# Side-chain changes in a minibinder for a Sedimenticola acyltransferase

The target was an acyltransferase from Sedimenticola.

Target sequence: MSRSEAVNFDGLMLAESRERISLQGRDQFRQASEAMVRQAKRTLDIFTYDLDKPVFDQGDFLEAVKQLALTCRGMGIRILLQDSERARREGHRLVDLSRRITSKIEIRRPHEDYIDHPENFIIVDRIGYIRRRNTGLYEGEANFCHPMEARLLTDFFSEVWERSEQESSLRRLHL

Starting binder sequence: MLSDEELYERYKEDRDNYVPKLSDKALKNSIKMTKEDIKIYKKWPKTPRSRKQLAASYLRLEALEEELEKRNQ

Every structure and binding outcome here was predicted by computation, and none was measured.

## Binder helices 1 and 2 and the loop between them

Step 1 was M33E, in helix 2, and predicted binding stayed about level with the starting baseline. Methionine had rested against the target's R20 and E141, whereas glutamate touched only R20. Elsewhere, binder D14 traded a hydrogen bond to target H146 for a salt bridge with target R151, and other contacts came and went. These shifts may have offset one another. The baseline kept M33.

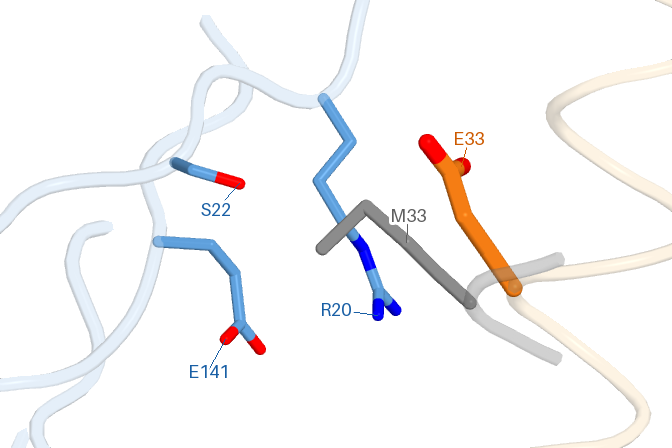
M33E near target R20, S22 and E141, with the old side chain in gray, the new one in orange and target residues in blue. Each close-up shows one of several predicted models, with close polar atoms joined by dashes; only those that persist from model to model count as bonds in the text.

Step 2, D14Q in helix 1, gave a large predicted loss. Aspartate had hydrogen-bonded to target H146 and lain against target M148. The glutamine variant could not be placed reliably, so its contacts were unknown, though the extra length or missing charge may have spoiled the fit. D14 stayed.

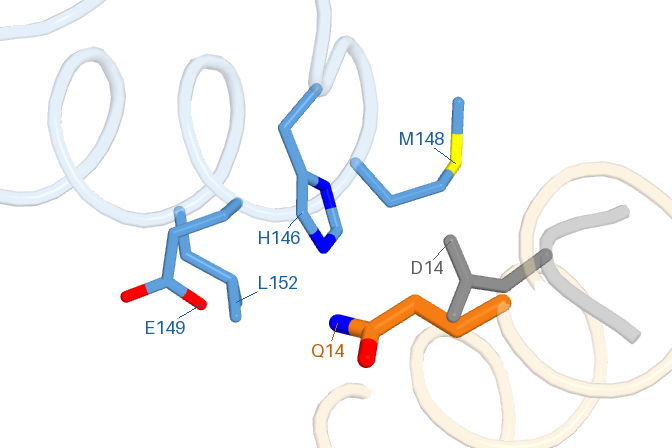
D14Q beside target H146, M148, E149 and L152.

With N29D, in helix 2, step 3 left the modelled interaction essentially unchanged. Asparagine had formed a hydrogen bond to the backbone of target R20, while aspartate held no consistent contact. That bond apparently contributed little in this design. The change was not carried forward.

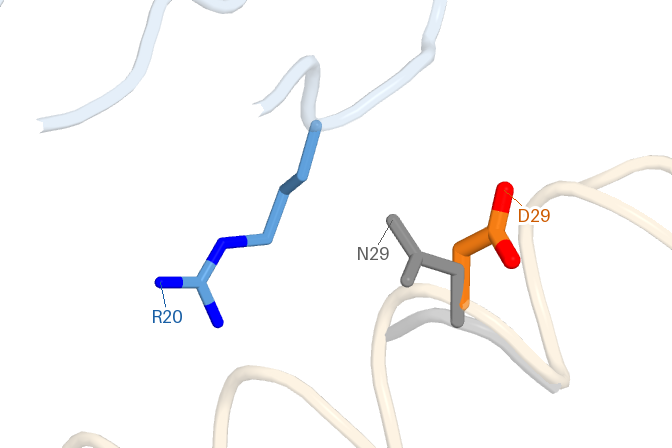
N29D and target R20.

Step 4 put L22P into the loop after helix 1, and the variant was expected to be a far weaker binder. Leucine had leaned on target R18, and with proline no dependable binding arrangement emerged. Proline restricts the backbone and offers less hydrophobic reach, either of which could have mattered. Leucine was retained.

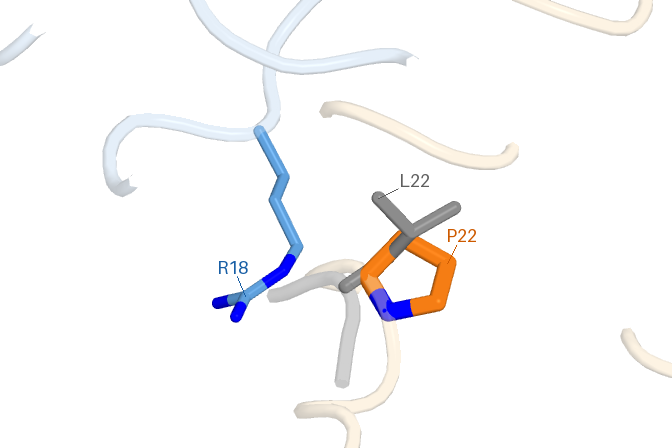
L22P near target R18, with the variant superimposed on the earlier design's pose.

S30Q, in helix 2, was predicted to destabilize the complex in step 5. Serine had only grazed target R20. Glutamine packed against it and hydrogen-bonded to the backbone of target R18, as binder Y18 now also did. The added contacts did not explain the loss, and the change was dropped.

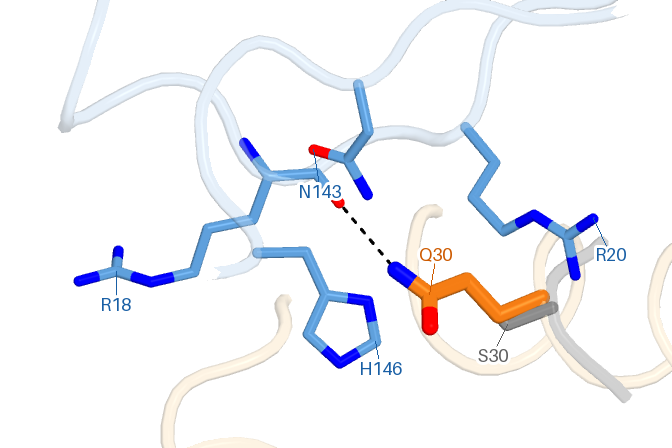
S30Q among target R18, R20, N143 and H146.

## The target's H146–R151 stretch and R18–S22 loop

Step 6 made R60M in binder helix 3, for a predicted gain. Arginine had lain against target H146 and formed a salt bridge with target E149, while methionine merely brushed H146. The contacts alone did not account for the result. Possibly the salt bridge had not repaid the cost of stripping water from a charged group, a cost that methionine avoids. R60M entered the baseline.

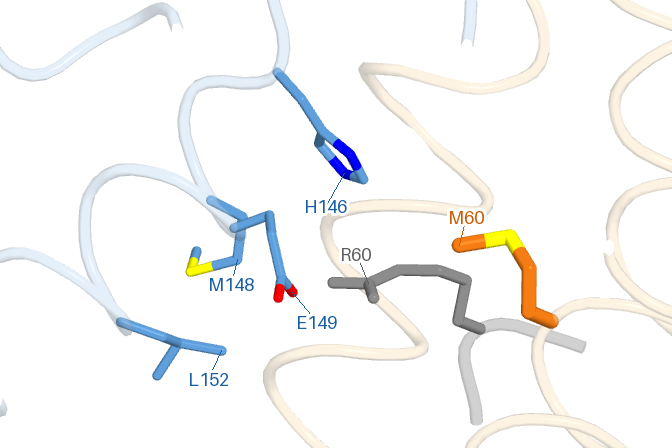
R60M beside target H146, M148, E149 and L152.

In step 7, M33R in helix 2 made predicted binding much weaker. Methionine's packing against target R20 and E141 gave way to a complex too uncertain to interpret. Arginine could in principle pair with E141, but it would also bring a positive charge close to R20, which may have been the larger effect. The baseline was unchanged.

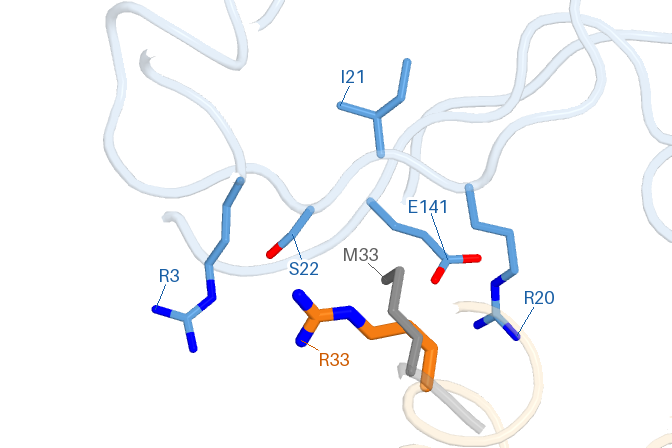
M33R with target R3, R20, I21, S22 and E141.

The loop change L22A, in step 8, produced a large predicted loss. Leucine had been in contact with target R18, and the alanine variant had no trustworthy placement. Since alanine lacks proline's backbone constraint, the simplest reading of both variants was that leucine's bulk mattered here. L22 remained.

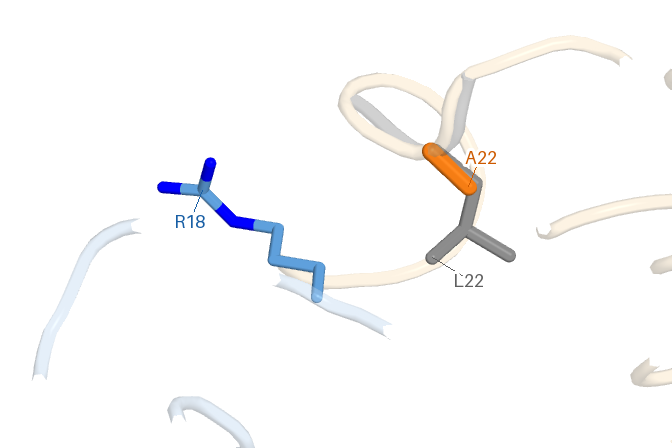
L22A near target R18, with the variant overlaid on the earlier design's pose.

Step 9 repeated M33E, now alongside R60M, and the modelled interaction got much weaker. Where methionine had covered target R20 and E141, glutamate yielded no reliable complex, and it was discarded. Repulsion from E141 was plausible, yet the same change had been tolerated in step 1. Its effect thus appeared to depend on binder position 60, for reasons the contacts did not reveal.

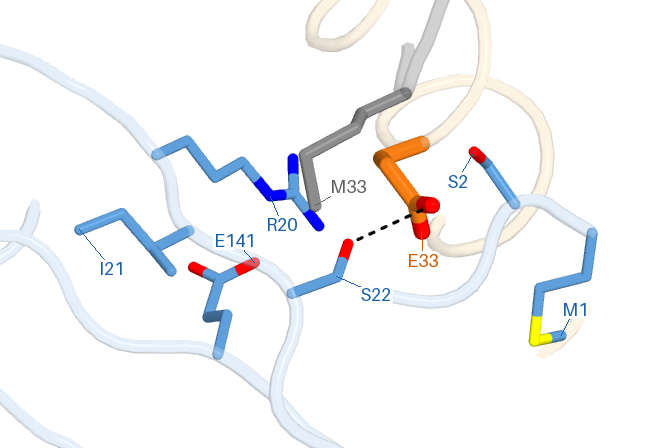
M33E with nearby target residues including R20, I21, S22 and E141.

N29Y followed in helix 2 as step 10 and was predicted to destabilize the complex severely. Asparagine had bonded to the backbone of target R20, but the tyrosine variant's position on the target was unresolved. Aspartate had given up that bond harmlessly, albeit in an earlier baseline, so the ring's size was the likelier problem. N29 was kept.

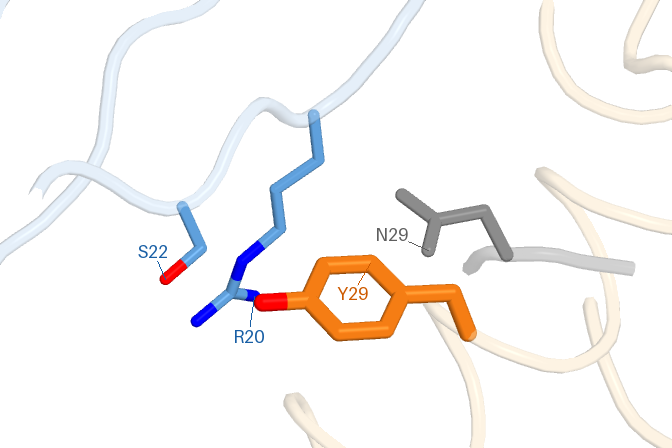
N29Y beside target R20 and S22.

Step 11 introduced D14T in helix 1, and predicted binding was far weaker. Threonine still touched target M148 but lacked the hydrogen bond to target H146. Binder A26 also left target E19, while binder W44 reached target H117 and P118. Together with D14Q, this suggested that a neutral polar group could not replace the short carboxylate, which stayed in the baseline.

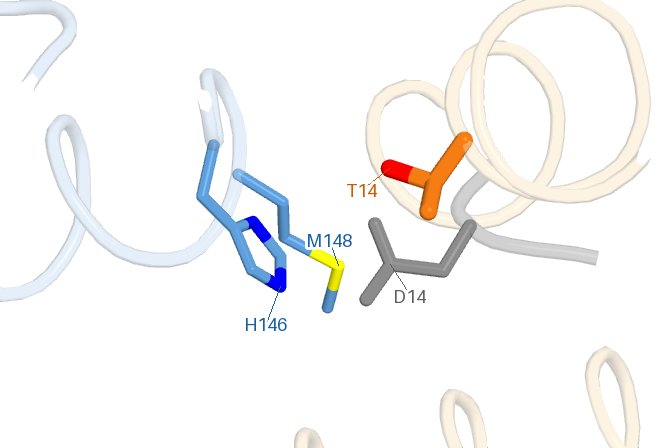
D14T next to target H146 and M148.

After R10L, in helix 1, the design from step 12 was expected to be a stronger binder. In the baseline, arginine had rested on target M148, and leucine met both M148 and target R151. Binder L7 and K52 gained contact with target L152, and binder W44 with target H117, while binder K21 and L22 parted from target R18. Leucine probably suited the methionine and the aliphatic stem of R151, and it removed a positive charge from that arginine's neighborhood. R10L joined R60M in the baseline.

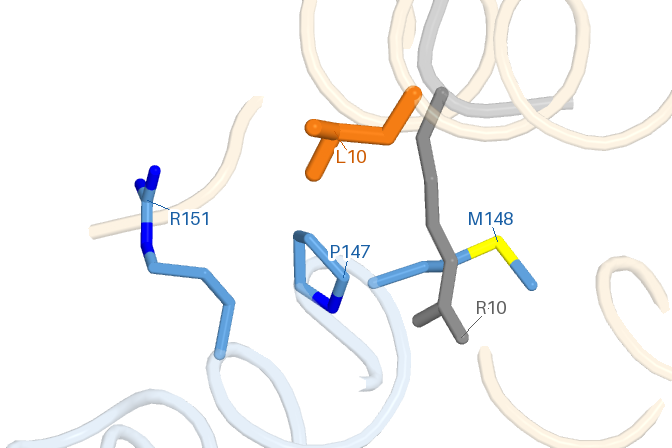
R10L near target P147, M148 and R151, with the old binder superimposed on the new pose.

## The surface around target R20, R133 and F156

Step 13, D37Y in binder helix 2, brought a large predicted loss. Aspartate had formed salt bridges with target R20 and R133, despite sitting near the like charge of target E141. No credible arrangement was found for tyrosine. A bulky neutral ring presumably could not stand in for an anion between arginines, and D37 was retained.

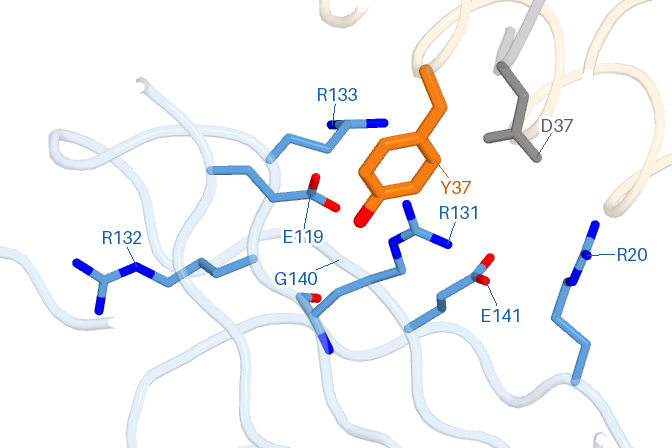
D37Y among target residues including R20, E119, R133 and E141.

I40W, further along helix 2, made no appreciable difference to predicted binding in step 14. Isoleucine had touched target R133, and tryptophan kept that contact while extending to target P118. The extra surface seemed to offer no net benefit, so the baseline kept isoleucine.

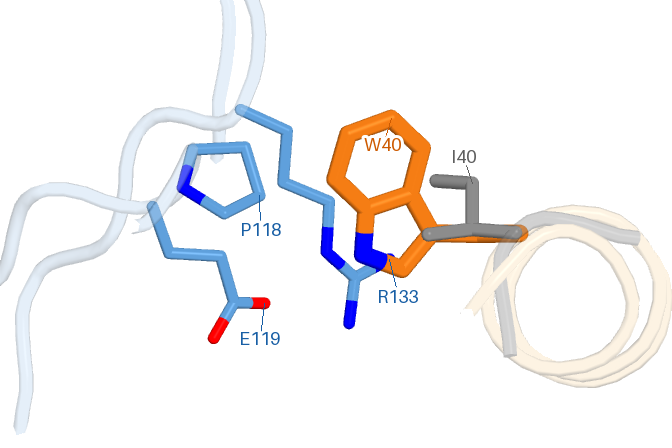
I40W beside target P118, E119 and R133.

Step 15 placed R49Y in helix 3, and the modelled interaction got much stronger. Arginine had lain against target F156. Tyrosine kept that contact, added packing with target H117 and L153, and hydrogen-bonded to target E119. Its ring likely matched this partly hydrophobic site while its hydroxyl satisfied the nearby acid. Elsewhere, binder M1 and L2 engaged target D155 and binder D14 met target P147, while binder L10, A26 and K52 lost their packing with target M148, E19 and L152, respectively. R49Y was carried forward.

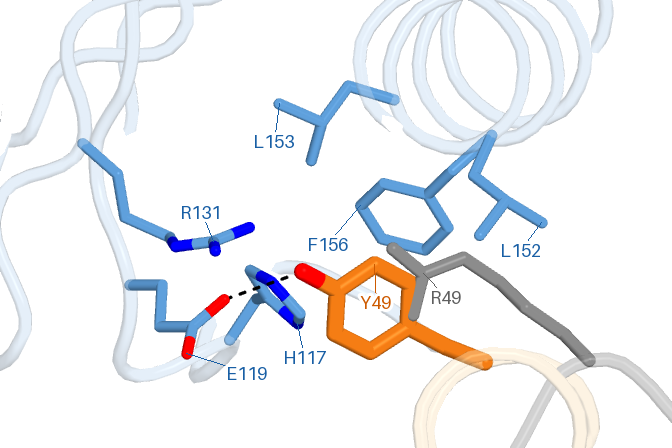
R49Y with target H117, E119, R131, L152, L153 and F156.

In step 16, T34S in helix 2 gave neither a clear predicted gain nor a loss. Threonine had hydrogen-bonded to target R20, which serine scarcely reached, and binder K52 lost its salt bridge with target D155. Neither interaction seemed essential. T34 stayed.

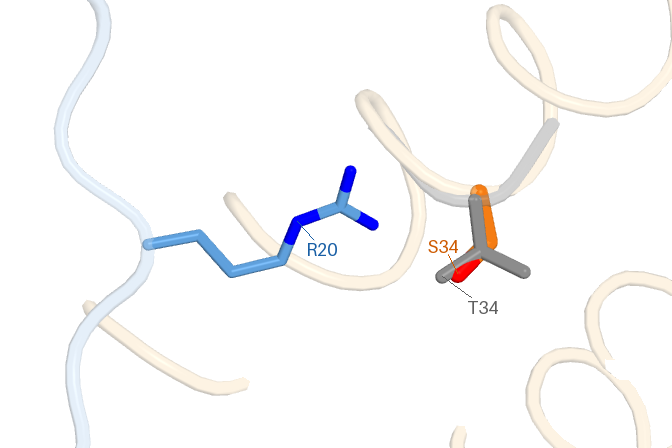
T34S and target R20.

## The whole interface

The best design carried R10L, R49Y and R60M, and was expected to be a far stronger binder than the start. Its interface was modelled with confidence.

Final binder sequence: MLSDEELYELYKEDRDNYVPKLSDKALKNSIKMTKEDIKIYKKWPKTPYSRKQLAASYLMLEALEEELEKRNQ

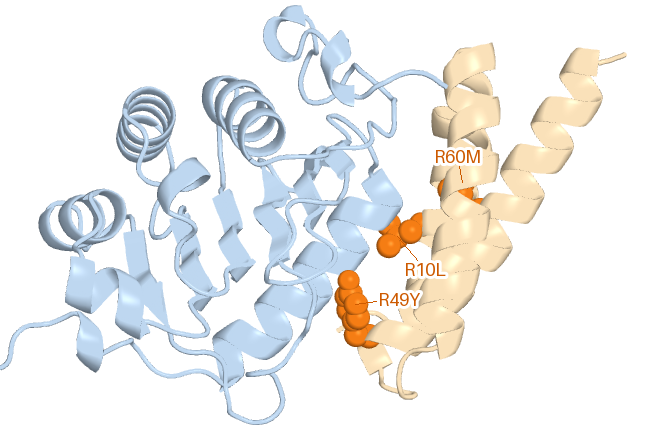
The whole final complex, with the target in pale blue, the binder in pale orange and side chains that differ from the start as orange spheres.

The predictions favored uncharged side chains in place of arginine along the target helix running from P147 to E159. Tyrosine at binder position 49 gave the largest predicted gain, setting its ring against target H117, L153 and F156 and its hydroxyl by E119. Leucine suited binder position 10, against target R151, and methionine suited position 60, which lay on target M148 in the final complex.

Elsewhere, the predictions favored keeping short acids at binder D37, between target R20 and R133, and at binder D14, which ended up hydrogen-bonded to the backbone of target M148. They also favored sizeable nonpolar side chains against the target's R18 and R20, supplied by binder L22 and M33. Binder Y18 and Y41 added packing and hydrogen bonds around target N143 and E119, respectively, but were never varied.

The changes to avoid, by these predictions, were neutral replacements at binder positions 14 and 37, proline or alanine at 22, a bulky ring at 29, glutamine at 30, and either charge at 33 once M60 was present. Extra contacts alone, as at binder positions 30 and 40, did not make predicted binding stronger.